Side-chain swaps in a minibinder against a lactate racemase C-terminal domain-containing protein

The surface covered by the binder consisted of an exposed β-strand, a neighbouring helix and a short stretch near the target's N-terminus. The target was a lactate racemase C-terminal domain-containing protein from Bacillota, and the binder was an 87-residue minibinder. All structures and binding effects described here were computed, not measured in experiments.

Target sequence: MYKRNIPEKVDVVIASCGGYPKDINLYQAQKGLENASYAVKDGGSIILLAECGEGLGDATFEYWMLRAKTPHDCVEWIKREFKIGAHKVAVICMVLETAKVYLVSNLDDALVKDIFFIPAETVQKALDTALKEYGQDAKVLVLPYANSTLPFVENAYETQEEEA

Starting binder: GEEEEEEEFEYDNENFKVKLEIGENGFLITLKNKDEGMKKKNKPLAKLIAALYKAAISNMEELEEPFEEAIEEMEEAEEELEEEEEQ

Backbone model:
């Protein structure tokens, strides 16, 4: 696990899972999404690149991801009923409550939308859309090996305790 | 403890400042748009970032030439947008 210090959270994280076998399905690729989420601002965007040639990957994970009607309902529902495999659904849905997720993959677009991601054909098309929201200034972090890279913000807590 | 090898490349013209900070297993791009009228013209910047991402997947250690090439592609895309507005 490689740690990546960044001075502040960014507007866009481009996260590649590093290819096969880490991106054979979404269940495996989810770690890269989680790691990217530590670097992105609230309201920012994550562009996840994962081929997902074997689909969603885990039958329990697939069942719960496709049963969820919204990320928020899924988070609340899973908090009440813990099940093996459901914890990854909760992690994904918690990320979706704070950031948009674009997925560049071989998954069918309808399936990608059913799990609350925005399908994108290419990184450039995802960036075209994501960068429209950040206008004059933008910070973009690129993690080619997101599953093994943990970004963290040094000094994130230095100034938030000004209350005396 | 500060023995990380980091490279930094910067491009600065009248419209944009682009800073590329290369670290271990990743890189950070900082974009500054100097022209407030350019706020809605994100396509050249998206092209720059996509080109750098593609080059980095191939070789993280040799991004200087790819950075220079990506800047040229961004400038060409910017000129095309300006020509469309004049017509």
């Amino acid at each position: 696990m490689y740690k990546r210090n960044i001075p502040e959270k960014v507007d866009v994280v481009i996260a590649s899972c590093g290819g096969y076998p880490k991106d054979i399905n979404l269940y495996q690729a989810q770690k890269g999404l989680e790691n990217a989420s530590y670097a992105v601002k609230d309201g920012g965007s994550i562009i996840l690149l994962a081929e997902c040639g074997e689909g969603l990957g885990d039958a329990t994970f697939e069942y719960w991801m496709l049963r969820a009607k919204t990320p928020h309902d899924c988070v609340e529902w899973i908090k009440r009923e813990f099940k093996i495999g459901a914890h990854k659904v909760a992690v994904i849905c918690m990320v979706l409550e704070t950031a948009k997720v674009y997925l560049v993959s071989n998954l069918d677009d309808a399936l990608v939308k059913d799990i609350f991601f925005i399908p994108a054909e290419t990184v450039q098309k995802a960036l075209d859309t994501a960068l429209k929201e950040y206008g004059q200034d933008a910070k973009v972090l690129v993690l080619p090996y997101a599953n093994s890279t943990l970004p963290f913000v040094e000094n994130a807590y230095e100034t938030q305790e000004e209350e005396a | 403890g500060e023995e990380e090898e980091e490279e930094e490349f910067e491009y600065d013209n009248e419209n944009f400042k682009v800073k590329l900070e290369i670290g271990e297993n990743g890189f950070l791009i900082t974009l500054k748009n100097k022209d407030e009228g350019m706020k809605k013209k994100n396509k050249p910047l998206a092209k720059l970032i996509a080109a750098l991402y593609k080059a980095a997947i191939s070789n993280m250690e040799e991004l200087e030439e790819p950075f220079e090439e990506a800047i040229e592609e961004m400038e060409e895309a910017e000129e095309e947008l300006e020509e469309e507005e004049e017509q």

The binder's third strand ran alongside the target, with binder F27, I29, L31 and N33 making backbone hydrogen bonds to target V142, V140, A138 and Q136, respectively. The binder's first helix lay against the target helix running from V123 to K132. Each variant was built on and compared with the parent, meaning the best design up to that point.

Note on A46→G with Y53→K: predicted binding fell sharply. The complex could no longer be modelled reliably. In the parent, helix residue A46 had rested on target L127 and D128, and Y53 had lain among target I14, S16, L49, V123 and V142. Glycine tends to loosen helices, and lysine brought a charge to a mostly nonpolar patch, so either could have been responsible.

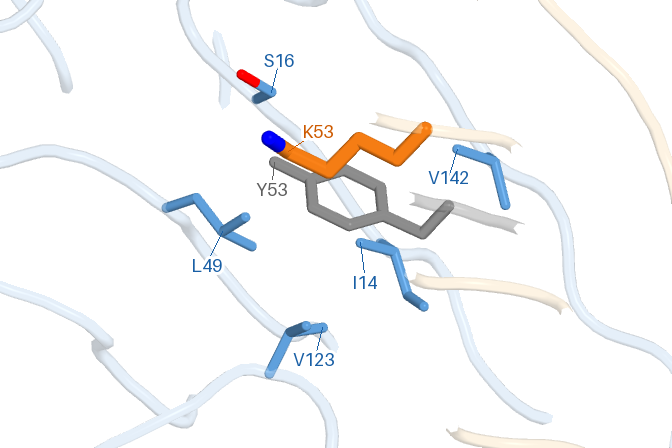
Binder Y53→K beside target I14, S16, L49, V123 and V142, with the old side chain gray, the new one orange and target residues blue. The close-ups each come from a single predicted structure, whose polar contacts are dashed; only those that persist from model to model count as bonds in the text.

A46→V was predicted to be neutral for binding, relative to the parent. Valine kept alanine's contacts with target L127 and D128 and also reached Q124, while binder K47 lost touch with Q124. The helix face apparently had room for a slightly larger side chain. The parent was retained.

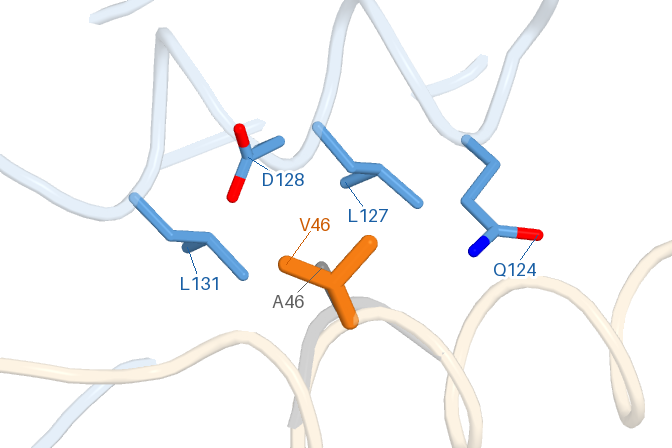
Binder A46→V with target Q124, L127, D128 and L131.

Put simply, G23→W, T30→Q and N42→Y together left the modelled binder sticking about as before. On the second strand, W23 covered target R4, I6 and L141, where glycine had only grazed R4. Q30 met target K139 as threonine had. In the helix, Y42 lay against target L131 and K132, its backbone partner for hydrogen bonding now G135 instead of L131. The extra contact brought no net benefit, and none of the swaps was kept.

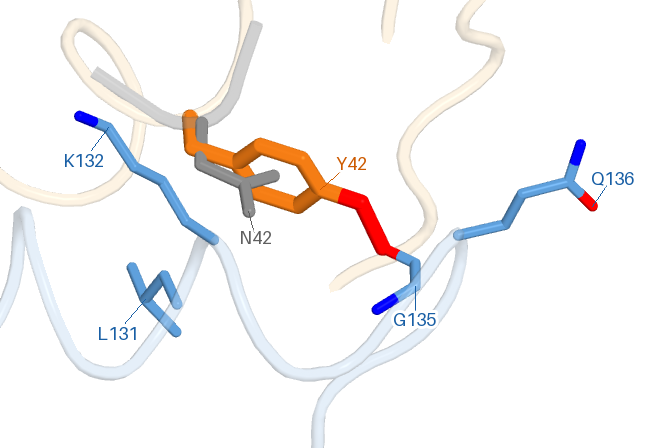
Binder N42→Y with target L131, K132, G135 and Q136.

Note on I29→W: expected binding dropped steeply. No dependable bound structure emerged. I29 sat in the middle of the paired strand, bonded through its backbone to target V140. Tryptophan could offer the same backbone, so its bulky rings were the likely obstacle.

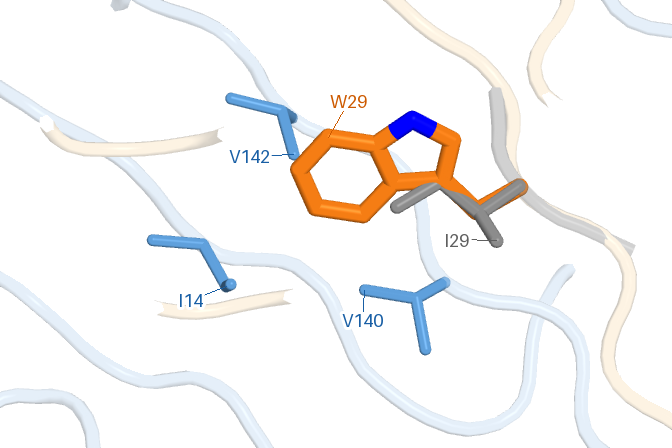
Binder I29→W with target I14, V140 and V142.

L31→F was predicted to benefit binding. Phenylalanine preserved the strand's backbone bond to target A138, though not leucine's snug contact with it. Nearby, binder N33 gained a backbone hydrogen bond to target D137 and binder L45 settled against target L131, while binder N42 lost its bond to L131. The ring may have helped by rearranging its neighbours, since its own contacts did not explain the gain. This variant became the parent.

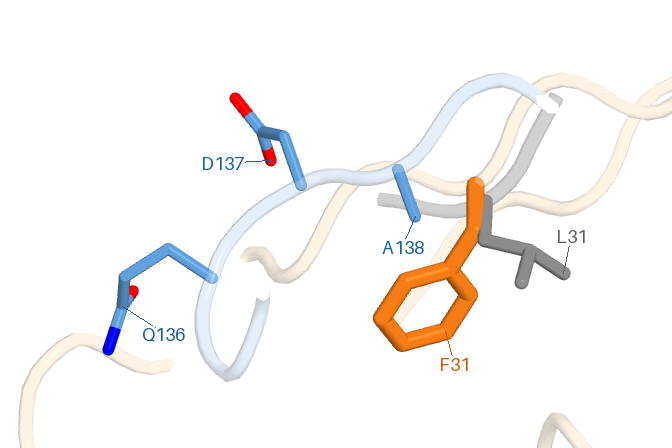
Binder L31→F with target Q136, D137 and A138.

Put simply, F27→P with Y53→R made the modelled binder stick far less tightly. Its position on the target became uncertain. F27 had both touched target V142 and bonded to its backbone, and proline lacks the amide hydrogen used in strand pairing. Arginine, like the earlier lysine, put a charge in place of the Y53 ring. Both were plausible causes.

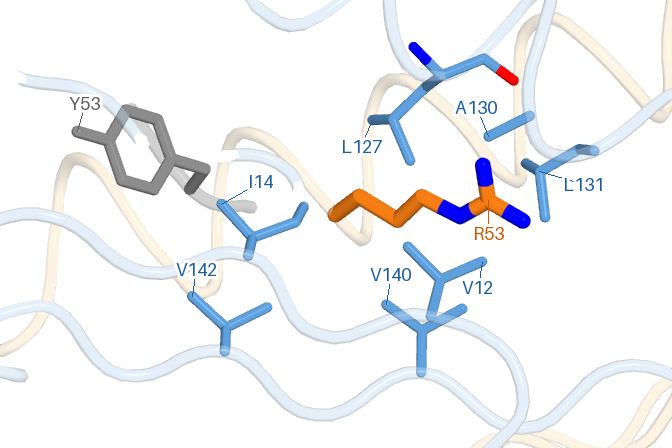
Binder Y53→R, laid onto the earlier design's pose, with target V12, I14, L127, A130, L131, V140 and V142.

Note on I29→V with M38→I: predicted binding went up. V29 kept the backbone bond to target V140, and loop position 38 had no lasting target contact with either side chain. Binder K43 reached target D128, binder M60 reached target P144, and binder Y53 traded contact with target I14 for a hydrogen bond to S16. A smaller residue at 29 may have let the helix settle differently, though the swaps were not tested apart. Both passed into the new parent.

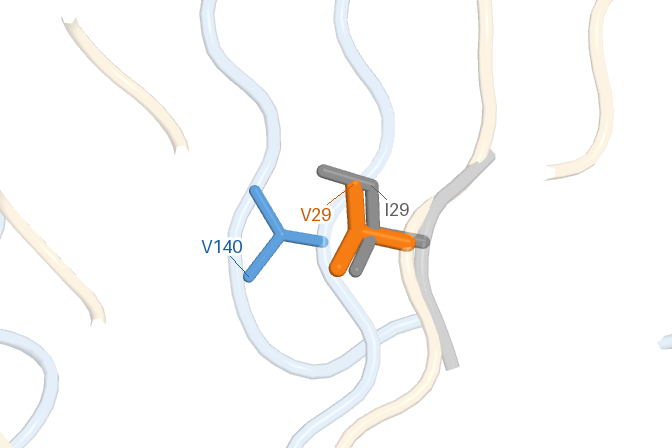
Binder I29→V with target V140.

L45→N was predicted to be highly detrimental to binding. Leucine had leaned from the binder helix onto target L131, whereas asparagine made no persistent contact, and binder N42 also came away from target K132. A short, polar side chain was probably a poor cover for the target's leucine.

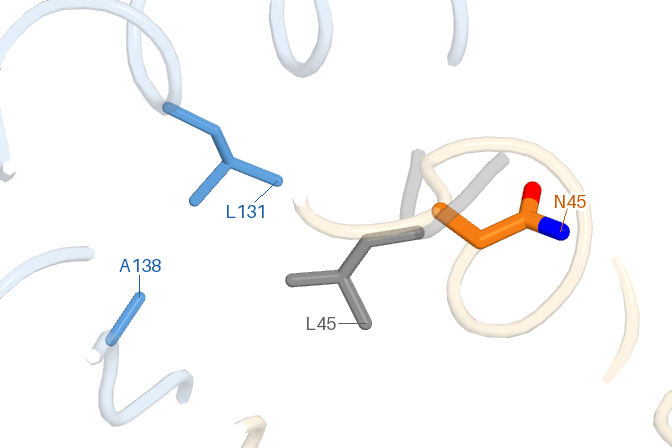
Binder L45→N with target L131 and A138.

Put simply, F27→L with A46→Y gave a much looser predicted grip. L27 retained phenylalanine's interactions with target V142. Y46 kept alanine's partners and added contact and a hydrogen bond with target L131, but binder N42 lost target L131 and K132, and binder G26 lost its backbone bond to target R4. Tyrosine may have crowded a spot that tolerated valine, although L27 could not be ruled out.

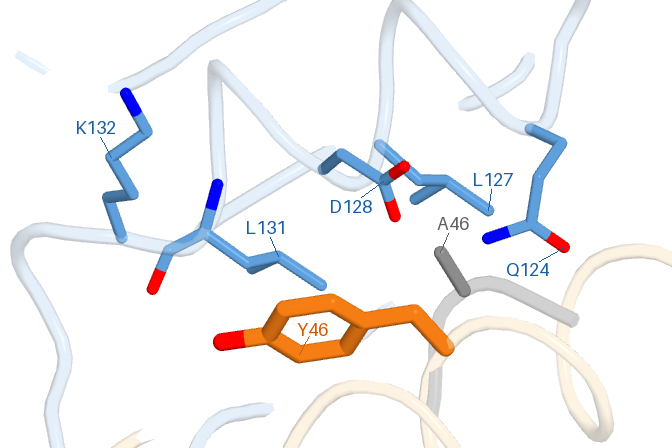
Binder A46→Y with target Q124, L127, D128, L131 and K132.

Note on G23→D with K47→N: computed binding stayed roughly put. D23 formed a salt bridge with target R4, which glycine had only brushed, and N47 hydrogen-bonded to target Q124, where lysine had simply rested. Binder A50 lost Q124, however, and binder Y53 lost its bond to target S16. Exposed polar pairs compete with water, which may have limited their value. The parent stood.

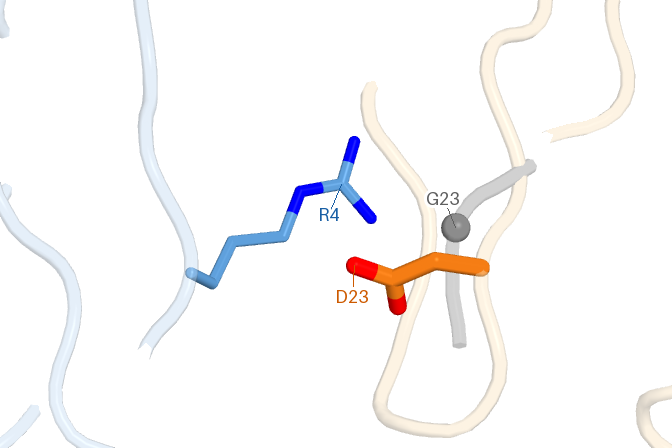
Binder G23→D with target R4.

K47→N alone was likely neutral for binding, according to the predictions. The hydrogen bond to target Q124 reappeared, and binder A50 again lost contact with that residue. One interaction seemed to replace another, and the swap was set aside.

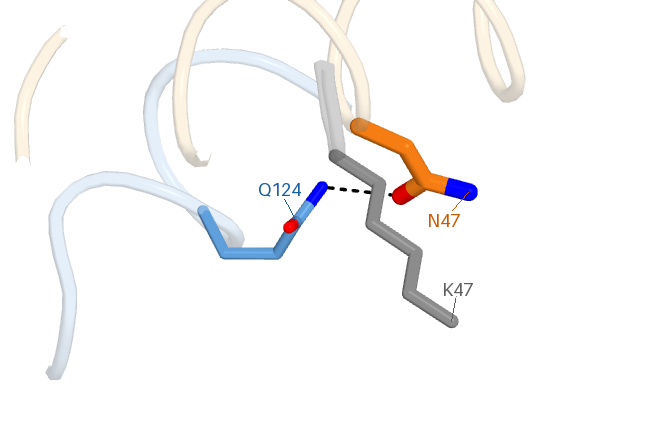
Binder K47→N with target Q124.

Put simply, G26→A left the predicted hold on the target much the same. At the start of the paired strand, glycine's backbone hydrogen bond to target R4 gave way to alanine resting against R4, and binder I57 picked up target P144. The exchange appeared even, and glycine stayed.

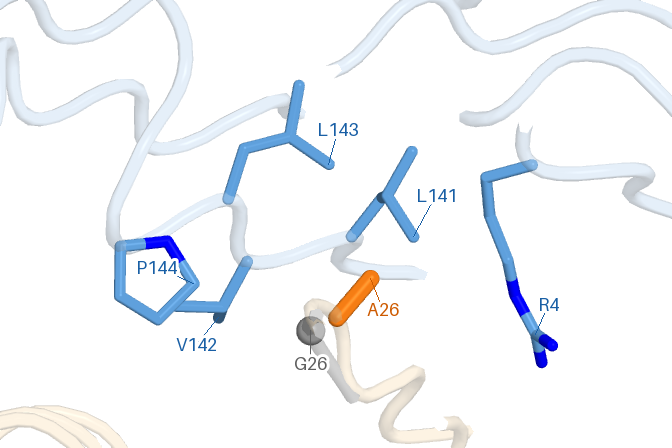
Binder G26→A with target R4, L141, V142, L143 and P144.

Note on G23→D, F27→I and K40→N: predicted binding rose. D23 again paired with target R4. I27, a branched residue well suited to strands, kept the interactions with target V142. In the loop, N40 bonded to the backbone of target K132, where lysine had found no regular partner. Binder F31 also gained target Q136 and D137, while binder K43 and K47 lost their contacts with the target helix. No swap could be credited alone, and D23 had appeared in a neutral variant before. All three entered the parent.

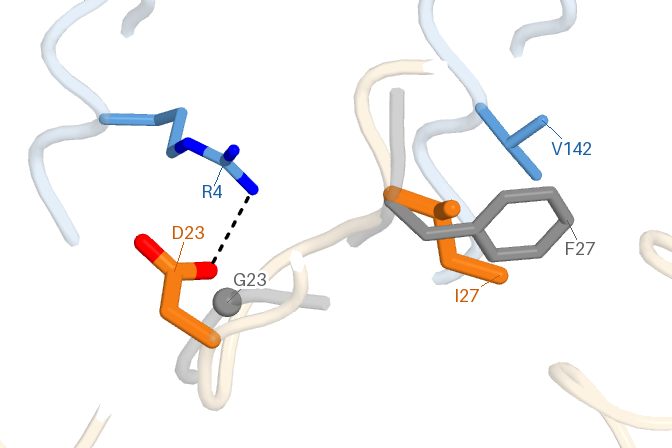
Binder F27→I and G23→D with target R4 and V142.

L28→Q, N33→M and K39→R were together expected to harm binding severely. Strand residue L28 had nestled against target P7 and L141, which polar glutamine only skimmed. M33 kept the backbone pairing with target Q136 but lost asparagine's additional hydrogen bond to it. In the loop, R39 lacked even lysine's faint contact with target G135 and Q136. Binder F31 and N40 lost interactions too, suggesting that this end of the interface had loosened.

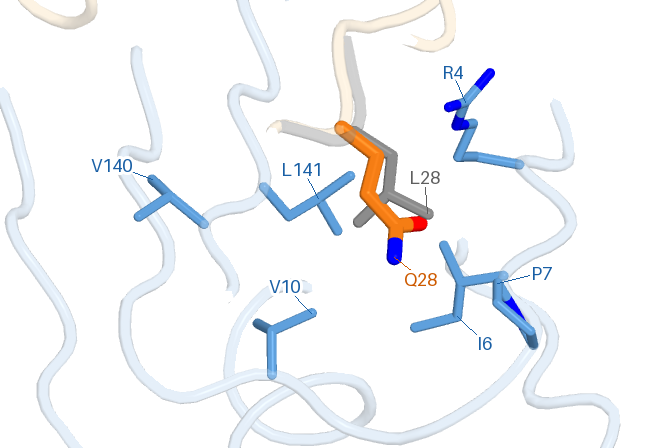
Binder L28→Q with target R4, I6, P7, V10, V140 and L141.

Put simply, K39→H, N40→S and K43→F greatly weakened the modelled grip. None of the new residues stayed in touch with the target. The two lysines had made only glancing contacts, but N40 had bonded to the backbone of target K132, perhaps beyond serine's reach. Binder F31 again lost target Q136 and D137, and binder N33 lost a hydrogen bond to Q136. The swaps may have jointly reshaped the loop and the start of the helix.

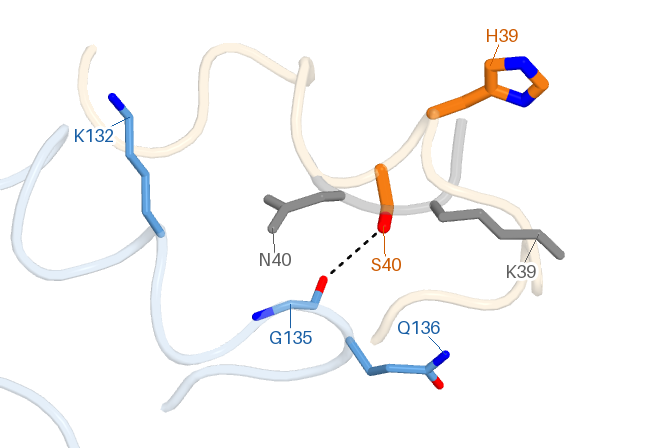
Binder K39→H and N40→S with target K132, G135 and Q136.

Note on F31→P: predicted binding went down a long way. Proline still touched target D137 and A138, but lost Q136 and the backbone hydrogen bond to A138 that both leucine and phenylalanine had made. Binder N33, N40 and K41 also lost bonds to the target backbone at Q136, K132 and G135, respectively. Proline's missing amide hydrogen and rigid ring probably unzipped this end of the pairing.

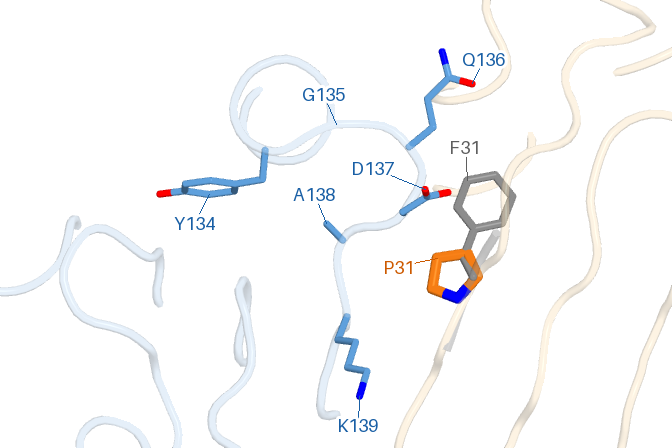
Binder F31→P with target Y134, G135, Q136, D137, A138 and K139.

The best design overall carried G23→D, F27→I, I29→V, L31→F, M38→I and K40→N. It was predicted to bind far better than the starting binder, with a confidently modelled interface.

Final binder: GEEEEEEEFEYDNENFKVKLEIDENGILVTFKNKDEGIKNKNKPLAKLIAALYKAAISNMEELEEPFEEAIEEMEEAEEELEEEEEQ

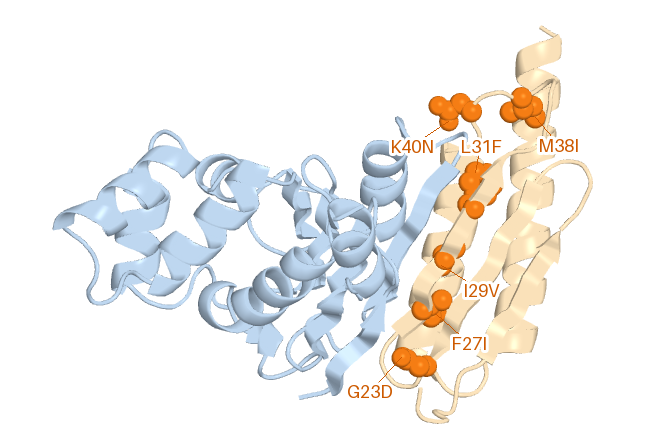
The whole final complex, with the target pale blue, the binder pale orange and side chains that differ from the start shown as orange spheres.

For this target, the predictions favored an unbroken strand pairing from binder positions 27, 29, 31 and 33 to target V142, V140, A138 and Q136. Position 29 suited a compact, branched side chain, and 31 did better with phenylalanine than leucine. In the binder helix, they favored leucine at 45 against target L131 and a small residue, alanine or valine, at 46. The best design also kept nonpolar residues at 27, 28 and 49 and tyrosine at 53, with D23 facing target R4 and asparagines at 33 and 40, although none of these was tested alone.

The clearest things to avoid were tryptophan at 29, proline at 31 and a short polar residue at 45. Proline at 27, glutamine at 28, glycine or tyrosine at 46 and a positive charge at 53 were also suspect, but appeared only alongside other swaps. Adding bulk or polar bonds around the rim did not reliably improve predicted binding.